Q: The target is an archaeal peptidyl-tRNA hydrolase: MNSADDEIKFVVVVRKDLGMGVGKIAGQVGHACSTVVWENPDRVANWFKYGNQKKAILKVQSESELIEIIKKAQAYGIITTIIRDAGKTQIEPNTMTCCGFGPDYSTKLDRLTGHLKLL

The starting nanobody, numbered sequentially, is: DVQLVESGGGLVQPGGSLRLSCAASGRTSNIPTMGWFRQAPGKAREFVVAIRRRGVTYDAVSLEGRFTISRDNAKNTVYLQINSLRPEDTAVYYCASTRAYTIGGGLSAELVSYWGQGTLVTVSS

Modelled complex:
């Protein structure tokens, strides 16, 4: 599966249906990025070294759509990083806002998220 | 495959304390999150507390800080210290693990990867 030509990227899938403002989205995506690095320093090393920290930010329109992607990612052995909001603003506490997938090879991630549109 | 085995349940008086343990075995090298749920008779299983591999914890808001989780990664074991026990804490306590990191909130039972068998805690005078 691994080849020198397959890119490494980190995919974040955002719940567009929540109507979050751009600053909130940026913060939630930031949580996903910082968490995956903090929790998985050895596994993200190649993303830094060979992948230039490439990111793709995609969207879904429901929690159930995001949960289905999470379950597939777990079956594929892809790192998943679920971000929930504490509920200090207009959305419910513990609302799932986005999820990070990877970092991993783009070919593998595209099987999971390649059908989704960019945010 | 991960197997989770709880211990430490029993009968305690109101105001007492209890410490539960959950040992993980099998493929345990990188368990992102472990935690505890509980289920009182006739009620749904509810989230109690979780801890990530690097020690960050989450607890259910309703528990008022009486539940403290800790994690020994070398032993693949989590501990749940329950203080100031109340009759409403009576439940079967289940250890849980997930392959996902969760930030900003608790775990969903739907996304739990492995469950223990449960250990009964009874609080009565």
């Amino acid at each position: 599966m691994n080849s020198a030509d397959d890119e490494i990227k980190f995919v974040v899938v955002v719940r567009k249906d929540l109507g979050m403002g751009v600053g909130k989205i940026a913060g939630q995506v930031g949580h996903a990025c910082s968490t995956v690095v903090w929790e998985n320093p050895d596994r993200v090393a190649n993303w830094f070294k060979y992948g230039n920290q490439k990111k793709a930010i995609l969207k879904v329109q429901s929690e159930s759509e995001l949960i289905e992607i999470i379950k597939k990612a777990q079956a594929y052995g892809i790192i998943t990083t679920i971000i929930r909001d504490a509920g200090k603003t207009q959305i419910e506490p513990n609302t799932m806002t986005c999820c990070g997938f990877g970092p991993d090879y783009s070919t593998k991630l595209d099987r999971l998220t390649g059908h989704l549109k960019l945010l | 495959d991960v197997q989770l085995v709880e211990s430490g349940g029993g009968l305690v008086q109101p105001g007492g304390s209890l410490r539960l343990s959950c040992a993980a075995s099998g493929r345990t090298s990188n368990i992102p999150t472990m935690g505890w749920f509980r289920q009182a008779p006739g009620k749904a299983r509810e989230f109690v507390v979780a801890i990530r591999r690097r020690g960050v914890t989450y607890d259910a808001v309703s528990l008022e800080g009486r539940f403290t989780i800790s994690r020994d990664n070398a032993k693949n074991t989590v501990y749940l210290q329950i203080n100031s026990l109340r009759p409403e804490d009576t439940a079967v306590y289940y250890c849980a693990s997930t392959r996902a990191y969760t930030i900003g909130g608790g775990l969903s039972a739907e996304l739990v990867s492995y469950w223990g068998q449960g250990t009964l805690v009874t609080v009565s005078s």

A: The structures, and every verdict on whether binding rises, falls or holds, are computed rather than measured.

Q: Is the Gly104→Phe mutant predicted to bind better than the starting design?

A: Yes, and it becomes the parent. This CDR3 glycine only grazes the target's Arg84, Asp85, Ala86 and Asn94. Phenylalanine rests against His31, Arg84 and Ala86, probably covering surface that glycine leaves bare.

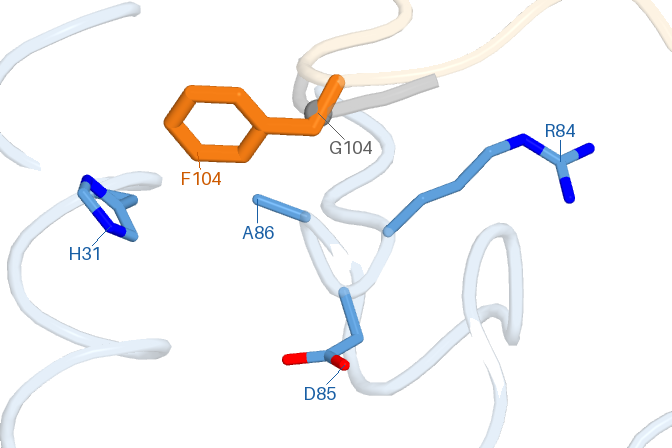
Gly104→Phe near target His31, Arg84, Asp85 and Ala86, with old side chains gray, new ones orange and target residues blue. Only one of the repeated predictions is pictured each time, with dashes for its possible hydrogen bonds; a bond that most other predictions lack is treated as absent in the text.

Q: Does Ala100→Ser, also in CDR3, bind less well than the parent?

A: No, it is predicted to bind better and is carried forward. Serine keeps alanine's contact with target Ile82 and adds hydrogen bonds to Gln74 and Thr80. A hydroxyl seems to satisfy these polar partners with little added bulk.

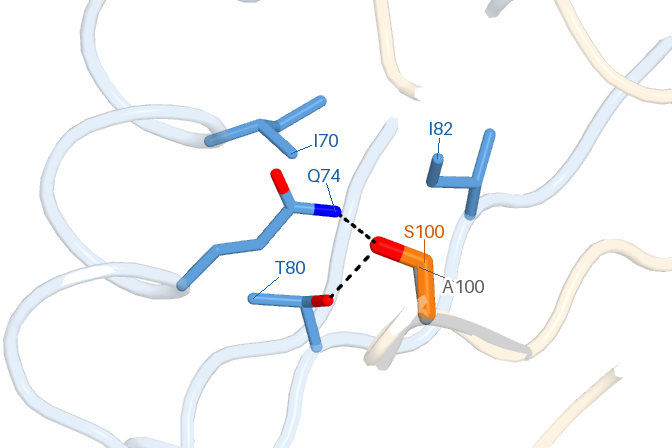
Ala100→Ser beside target Gln74, Thr80 and Ile82.

Q: If the binder carries Thr102→Ile in CDR3, does binding strengthen?

A: No, predicted binding stays about the same, so the parent stands. Threonine touches target Ile82 and Arg84, isoleucine only Ile82. Both branch at the beta carbon, which may make them near equivalents here.

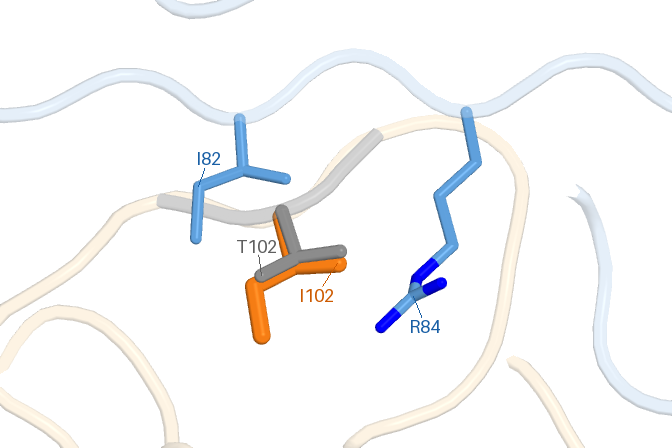
Thr102→Ile beside target Ile82 and Arg84.

Q: With Ile103→Arg as the only difference, does binding remain the same?

A: No, it is expected to decrease. Both CDR3 residues pair their backbone with target Ile82 and Arg84 and touch Ile83, but arginine loses the contact with Thr35. A long, charged chain probably suits this spot less than a compact hydrophobic one.

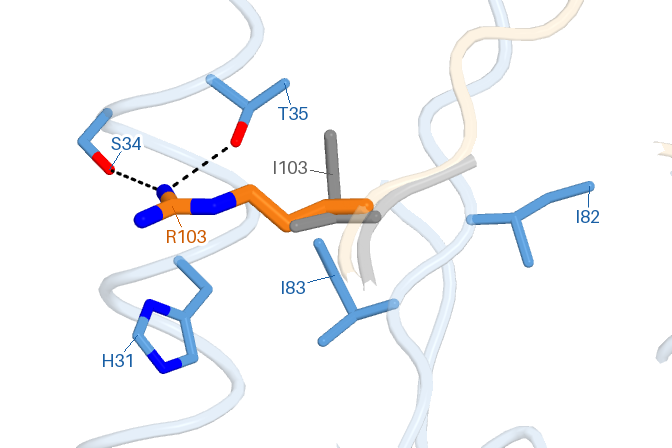
Ile103→Arg near target His31, Thr35, Ile82 and Ile83.

Q: Is Arg54→Gln + Gly105→Lys + Leu111→Phe a better binder?

A: No, it is modelled as poorer. In CDR2, Gln54 still touches target Trp38 and Glu39 but trades a hydrogen bond to Trp38 for one to Glu39. In CDR3, Lys105 leans on target Arg84 and Asn94, which glycine only brushes, and Phe111 extends leucine's contacts with Ile70 and Lys71 to Ile67, Gln74, Ile82 and Met96. However, the binder's Phe104 and Gly106 lose their hold on target Arg84. No single substitution can be blamed.

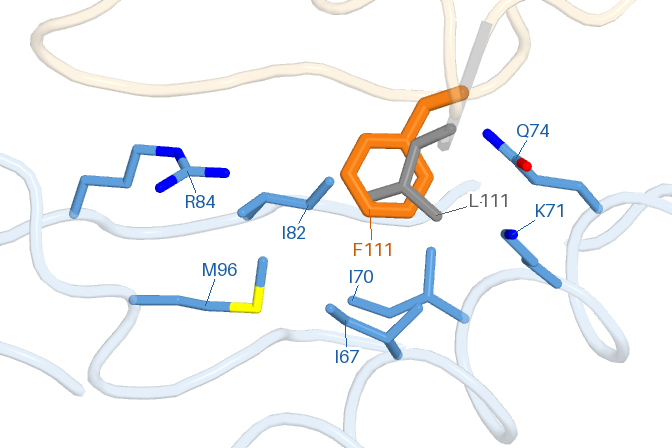
Leu111→Phe among target Ile67, Ile70, Lys71, Gln74, Ile82 and Met96.

Q: Does Thr102→Ala bind less well than the parent?

A: Yes, by prediction. Threonine lies against target Ile82 and Arg84, whereas alanine scarcely reaches Ile82. Since isoleucine is tolerated, the missing bulk probably matters more than the missing hydroxyl.

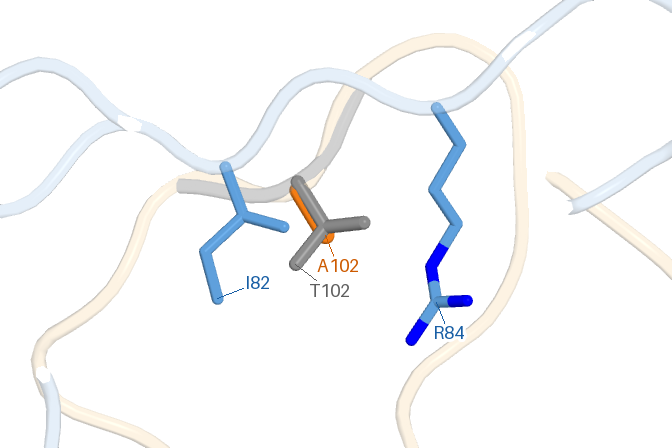
Thr102→Ala beside target Ile82 and Arg84.

Q: Would Asn30→Gly in CDR1 strengthen binding?

A: No, computed binding is about level, and the parent stays. Neither residue makes lasting contact with the target.

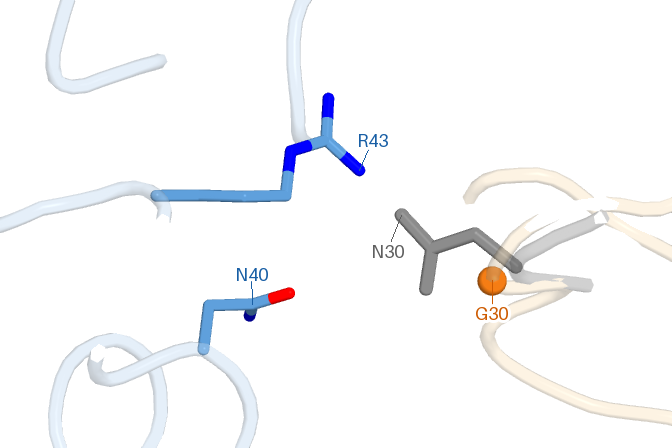
Asn30→Gly with target Asn40 and Arg43.

Q: If only Gly106→Glu differs, is binding unchanged?

A: No, it is predicted to increase, making this the parent. This CDR3 position keeps its backbone hydrogen bond to target Arg84 and adds one to Asn94. The binder's Arg99 also gains backbone pairing with target Thr80, though a few neighboring contacts lapse. The loop may settle differently, since glutamate forms no salt bridge that would explain the gain.

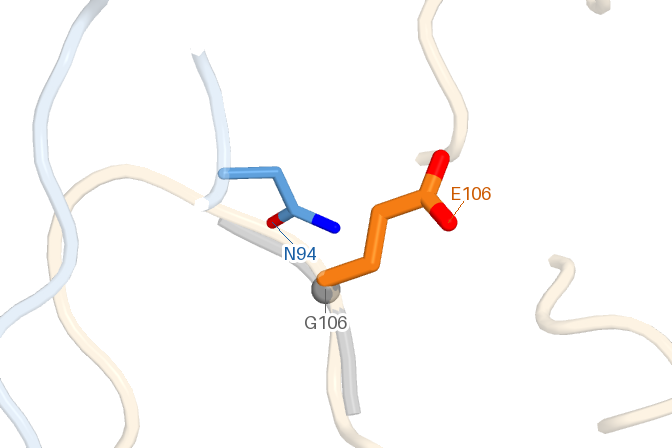
Gly106→Glu beside target Asn94.

Q: Is the Pro32→Arg version, changed in CDR1, a better binder?

A: No, it is predicted to be poorer. Proline has no persistent target contact, while arginine brings a positive charge near target Arg43, where repulsion is plausible. The binder's Arg52 and Arg54 also lose interactions with target Glu39.

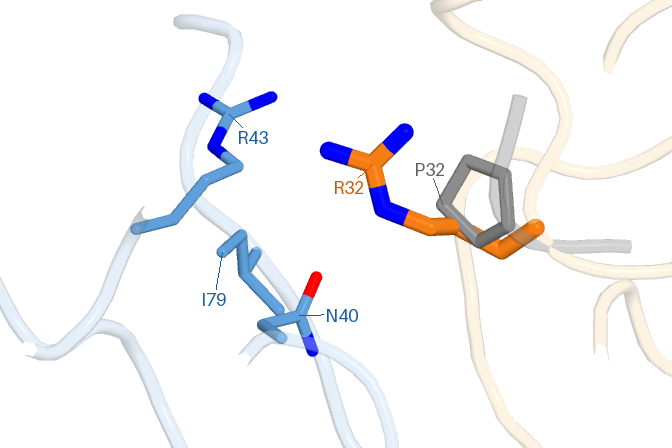
Pro32→Arg near target Asn40, Arg43 and Ile79.

Q: Does Ser100→Gln bind less well?

A: Yes, in the model. Glutamine touches target Ile82 but gives up serine's hydrogen bonds to Gln74 and Thr80. It is probably too long to place its polar end between them.

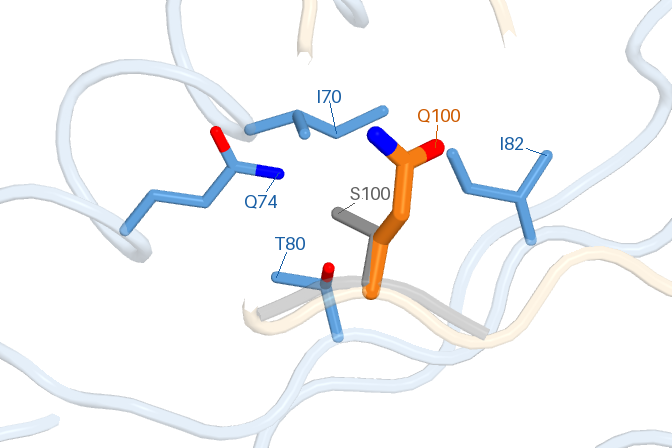
Ser100→Gln beside target Gln74, Thr80 and Ile82.

Q: Does Ile103→Arg strengthen binding in the present parent, which carries Glu106?

A: No, predicted binding weakens greatly. Arginine keeps the backbone pairing and now hydrogen-bonds to target His31, but again loses isoleucine's contact with Thr35. The polar bond apparently cannot replace the hydrophobic fit.

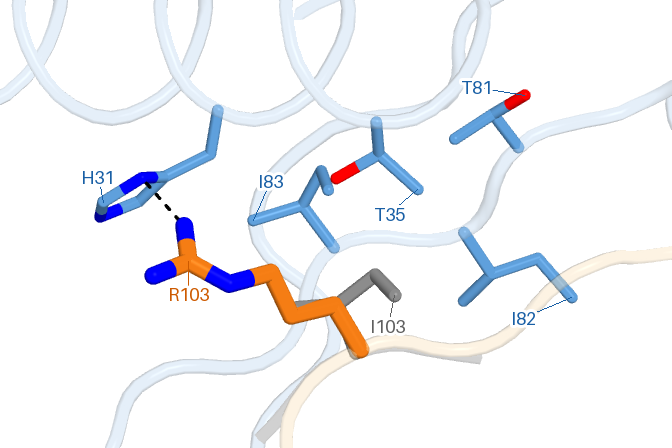
Ile103→Arg near target His31, Thr35, Ile82 and Ile83.

Q: With Ser100→Lys alone, does binding remain the same?

A: No, it is expected to fall sharply. The mutant cannot be placed reliably on the target, so its contacts are unknown. Like glutamine, lysine may be too long for serine's place by target Gln74 and Thr80.

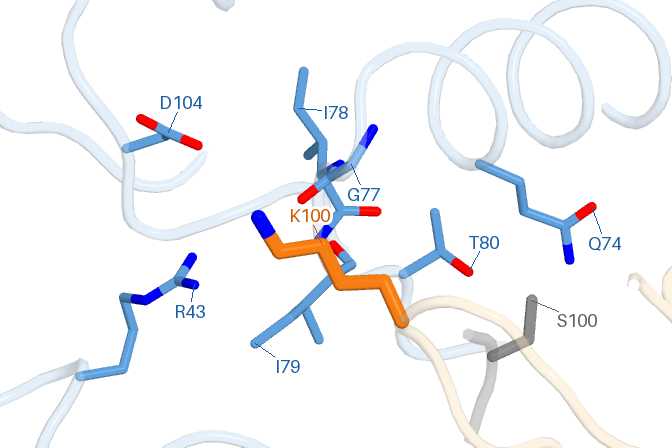
Ser100→Lys laid onto the parent's pose, near target Gln74, Ile79 and Thr80.

Q: Is the Thr102→Arg mutant a better binder?

A: No, it is predicted to be far poorer, and its binding arrangement is uncertain. Threonine sits against target Arg84, so another large positive side chain might bring crowding or repulsion, but that is inference.

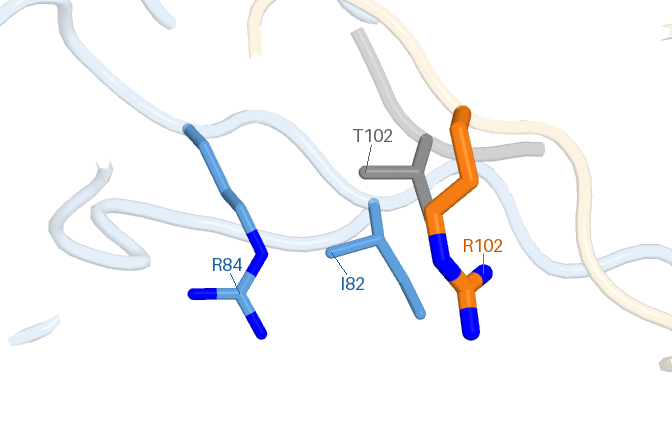
Thr102→Arg with target Ile82 and Arg84.

Q: Does Pro32→Arg + Ile103→Arg + Ser108→Pro bind less well?

A: Yes, far less well by prediction. Binder Arg32 touches target Ile79 but again approaches Arg43. Binder Arg103 replaces isoleucine's nonpolar contact with target Thr35 with hydrogen bonds to Ser34 and Thr35. CDR3's Pro108, like serine, only skims the target, and the binder's Glu110 loses its salt bridge to target Lys71. Each arginine is unfavorable alone, so proline's share is unknown.

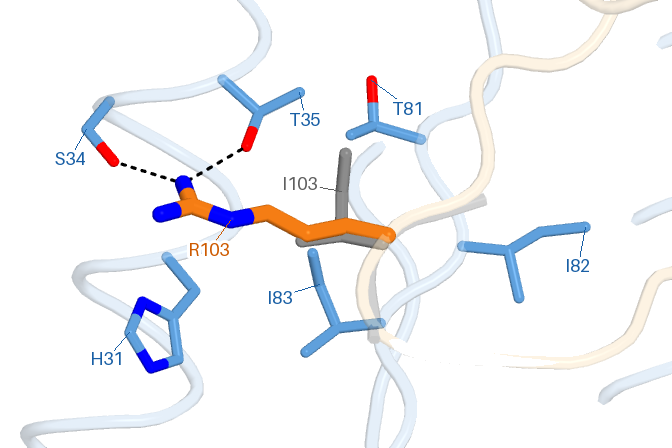
Ile103→Arg in the triple mutant, near target Ser34, Thr35, Ile82 and Ile83.

Q: If the binder carries Glu106→Ser, does binding get stronger?

A: No, computed binding weakens instead. Both residues make the same backbone hydrogen bonds to target Arg84 and Asn94, so the contacts do not explain it. Glutamate's negative charge near Arg84 might help, which would fit its advantage over both glycine and serine.

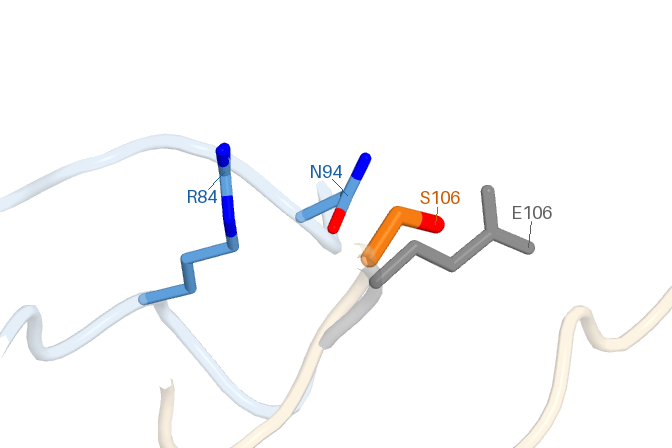
Glu106→Ser beside target Arg84 and Asn94.

Q: If Pro32→Arg + Arg52→Thr + Arg99→Leu is the only difference, does binding hold steady?

A: No, it is predicted to increase, and all three are kept. Binder Arg32 still sits near target Arg43. In CDR2, Thr52 hydrogen-bonds to target Glu39, which the parent's arginine simply touches. In CDR3, Leu99 keeps contact with target Gln74 but loses Gly77 and the backbone pairing with Thr80. Elsewhere, binder Tyr58 gains a hydrogen bond to target Asn94, and binder Ser100 nestles against Thr80 and Ile82. Removing two arginines might offset adding one, but no substitution can take the credit individually.

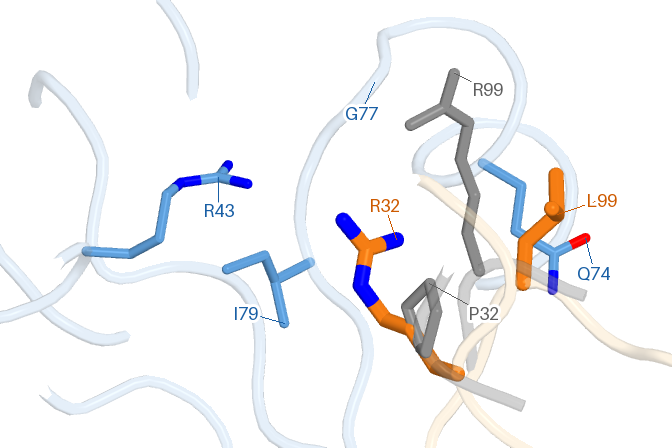
Arg99→Leu and Pro32→Arg with target Arg43, Gln74, Gly77 and Ile79.

Q: Which design is best overall?

A: That last mutant, which carries Pro32→Arg + Arg52→Thr + Arg99→Leu + Ala100→Ser + Gly104→Phe + Gly106→Glu. It is predicted to bind far better than the start, with a confidently modelled interface: DVQLVESGGGLVQPGGSLRLSCAASGRTSNIRTMGWFRQAPGKAREFVVAITRRGVTYDAVSLEGRFTISRDNAKNTVYLQINSLRPEDTAVYYCASTLSYTIFGELSAELVSYWGQGTLVTVSS

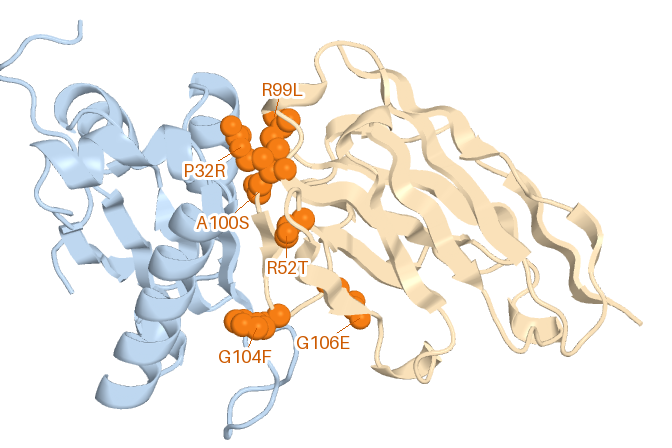
The final complex, with the target pale blue, the binder pale orange and side chains that differ from the start as orange spheres.

Q: What does this target want from a binder?

A: The predictions favor a CDR3 that runs alongside the target's strand from Thr80 to Arg84, paired backbone to backbone through the binder's Tyr101 and Ile103. Along it, they favor a small hydrogen-bonding serine at 100, a medium branched residue at 102, hydrophobic isoleucine at 103, an aromatic ring at 104 against target His31 and Ala86, and glutamate at 106 near target Arg84 and Asn94.

On the flanks, the binder's Thr52 and Arg54 engage the target around Trp38 and Glu39, while its Glu110 and Leu111 meet target Lys71, though none of these is tested alone.

The predictions disfavor long side chains at binder position 100, alanine or arginine at 102, and arginine at 103. Arginine at 32 is unfavorable by itself despite appearing in the best design, and extra contacts do not guarantee stronger predicted binding.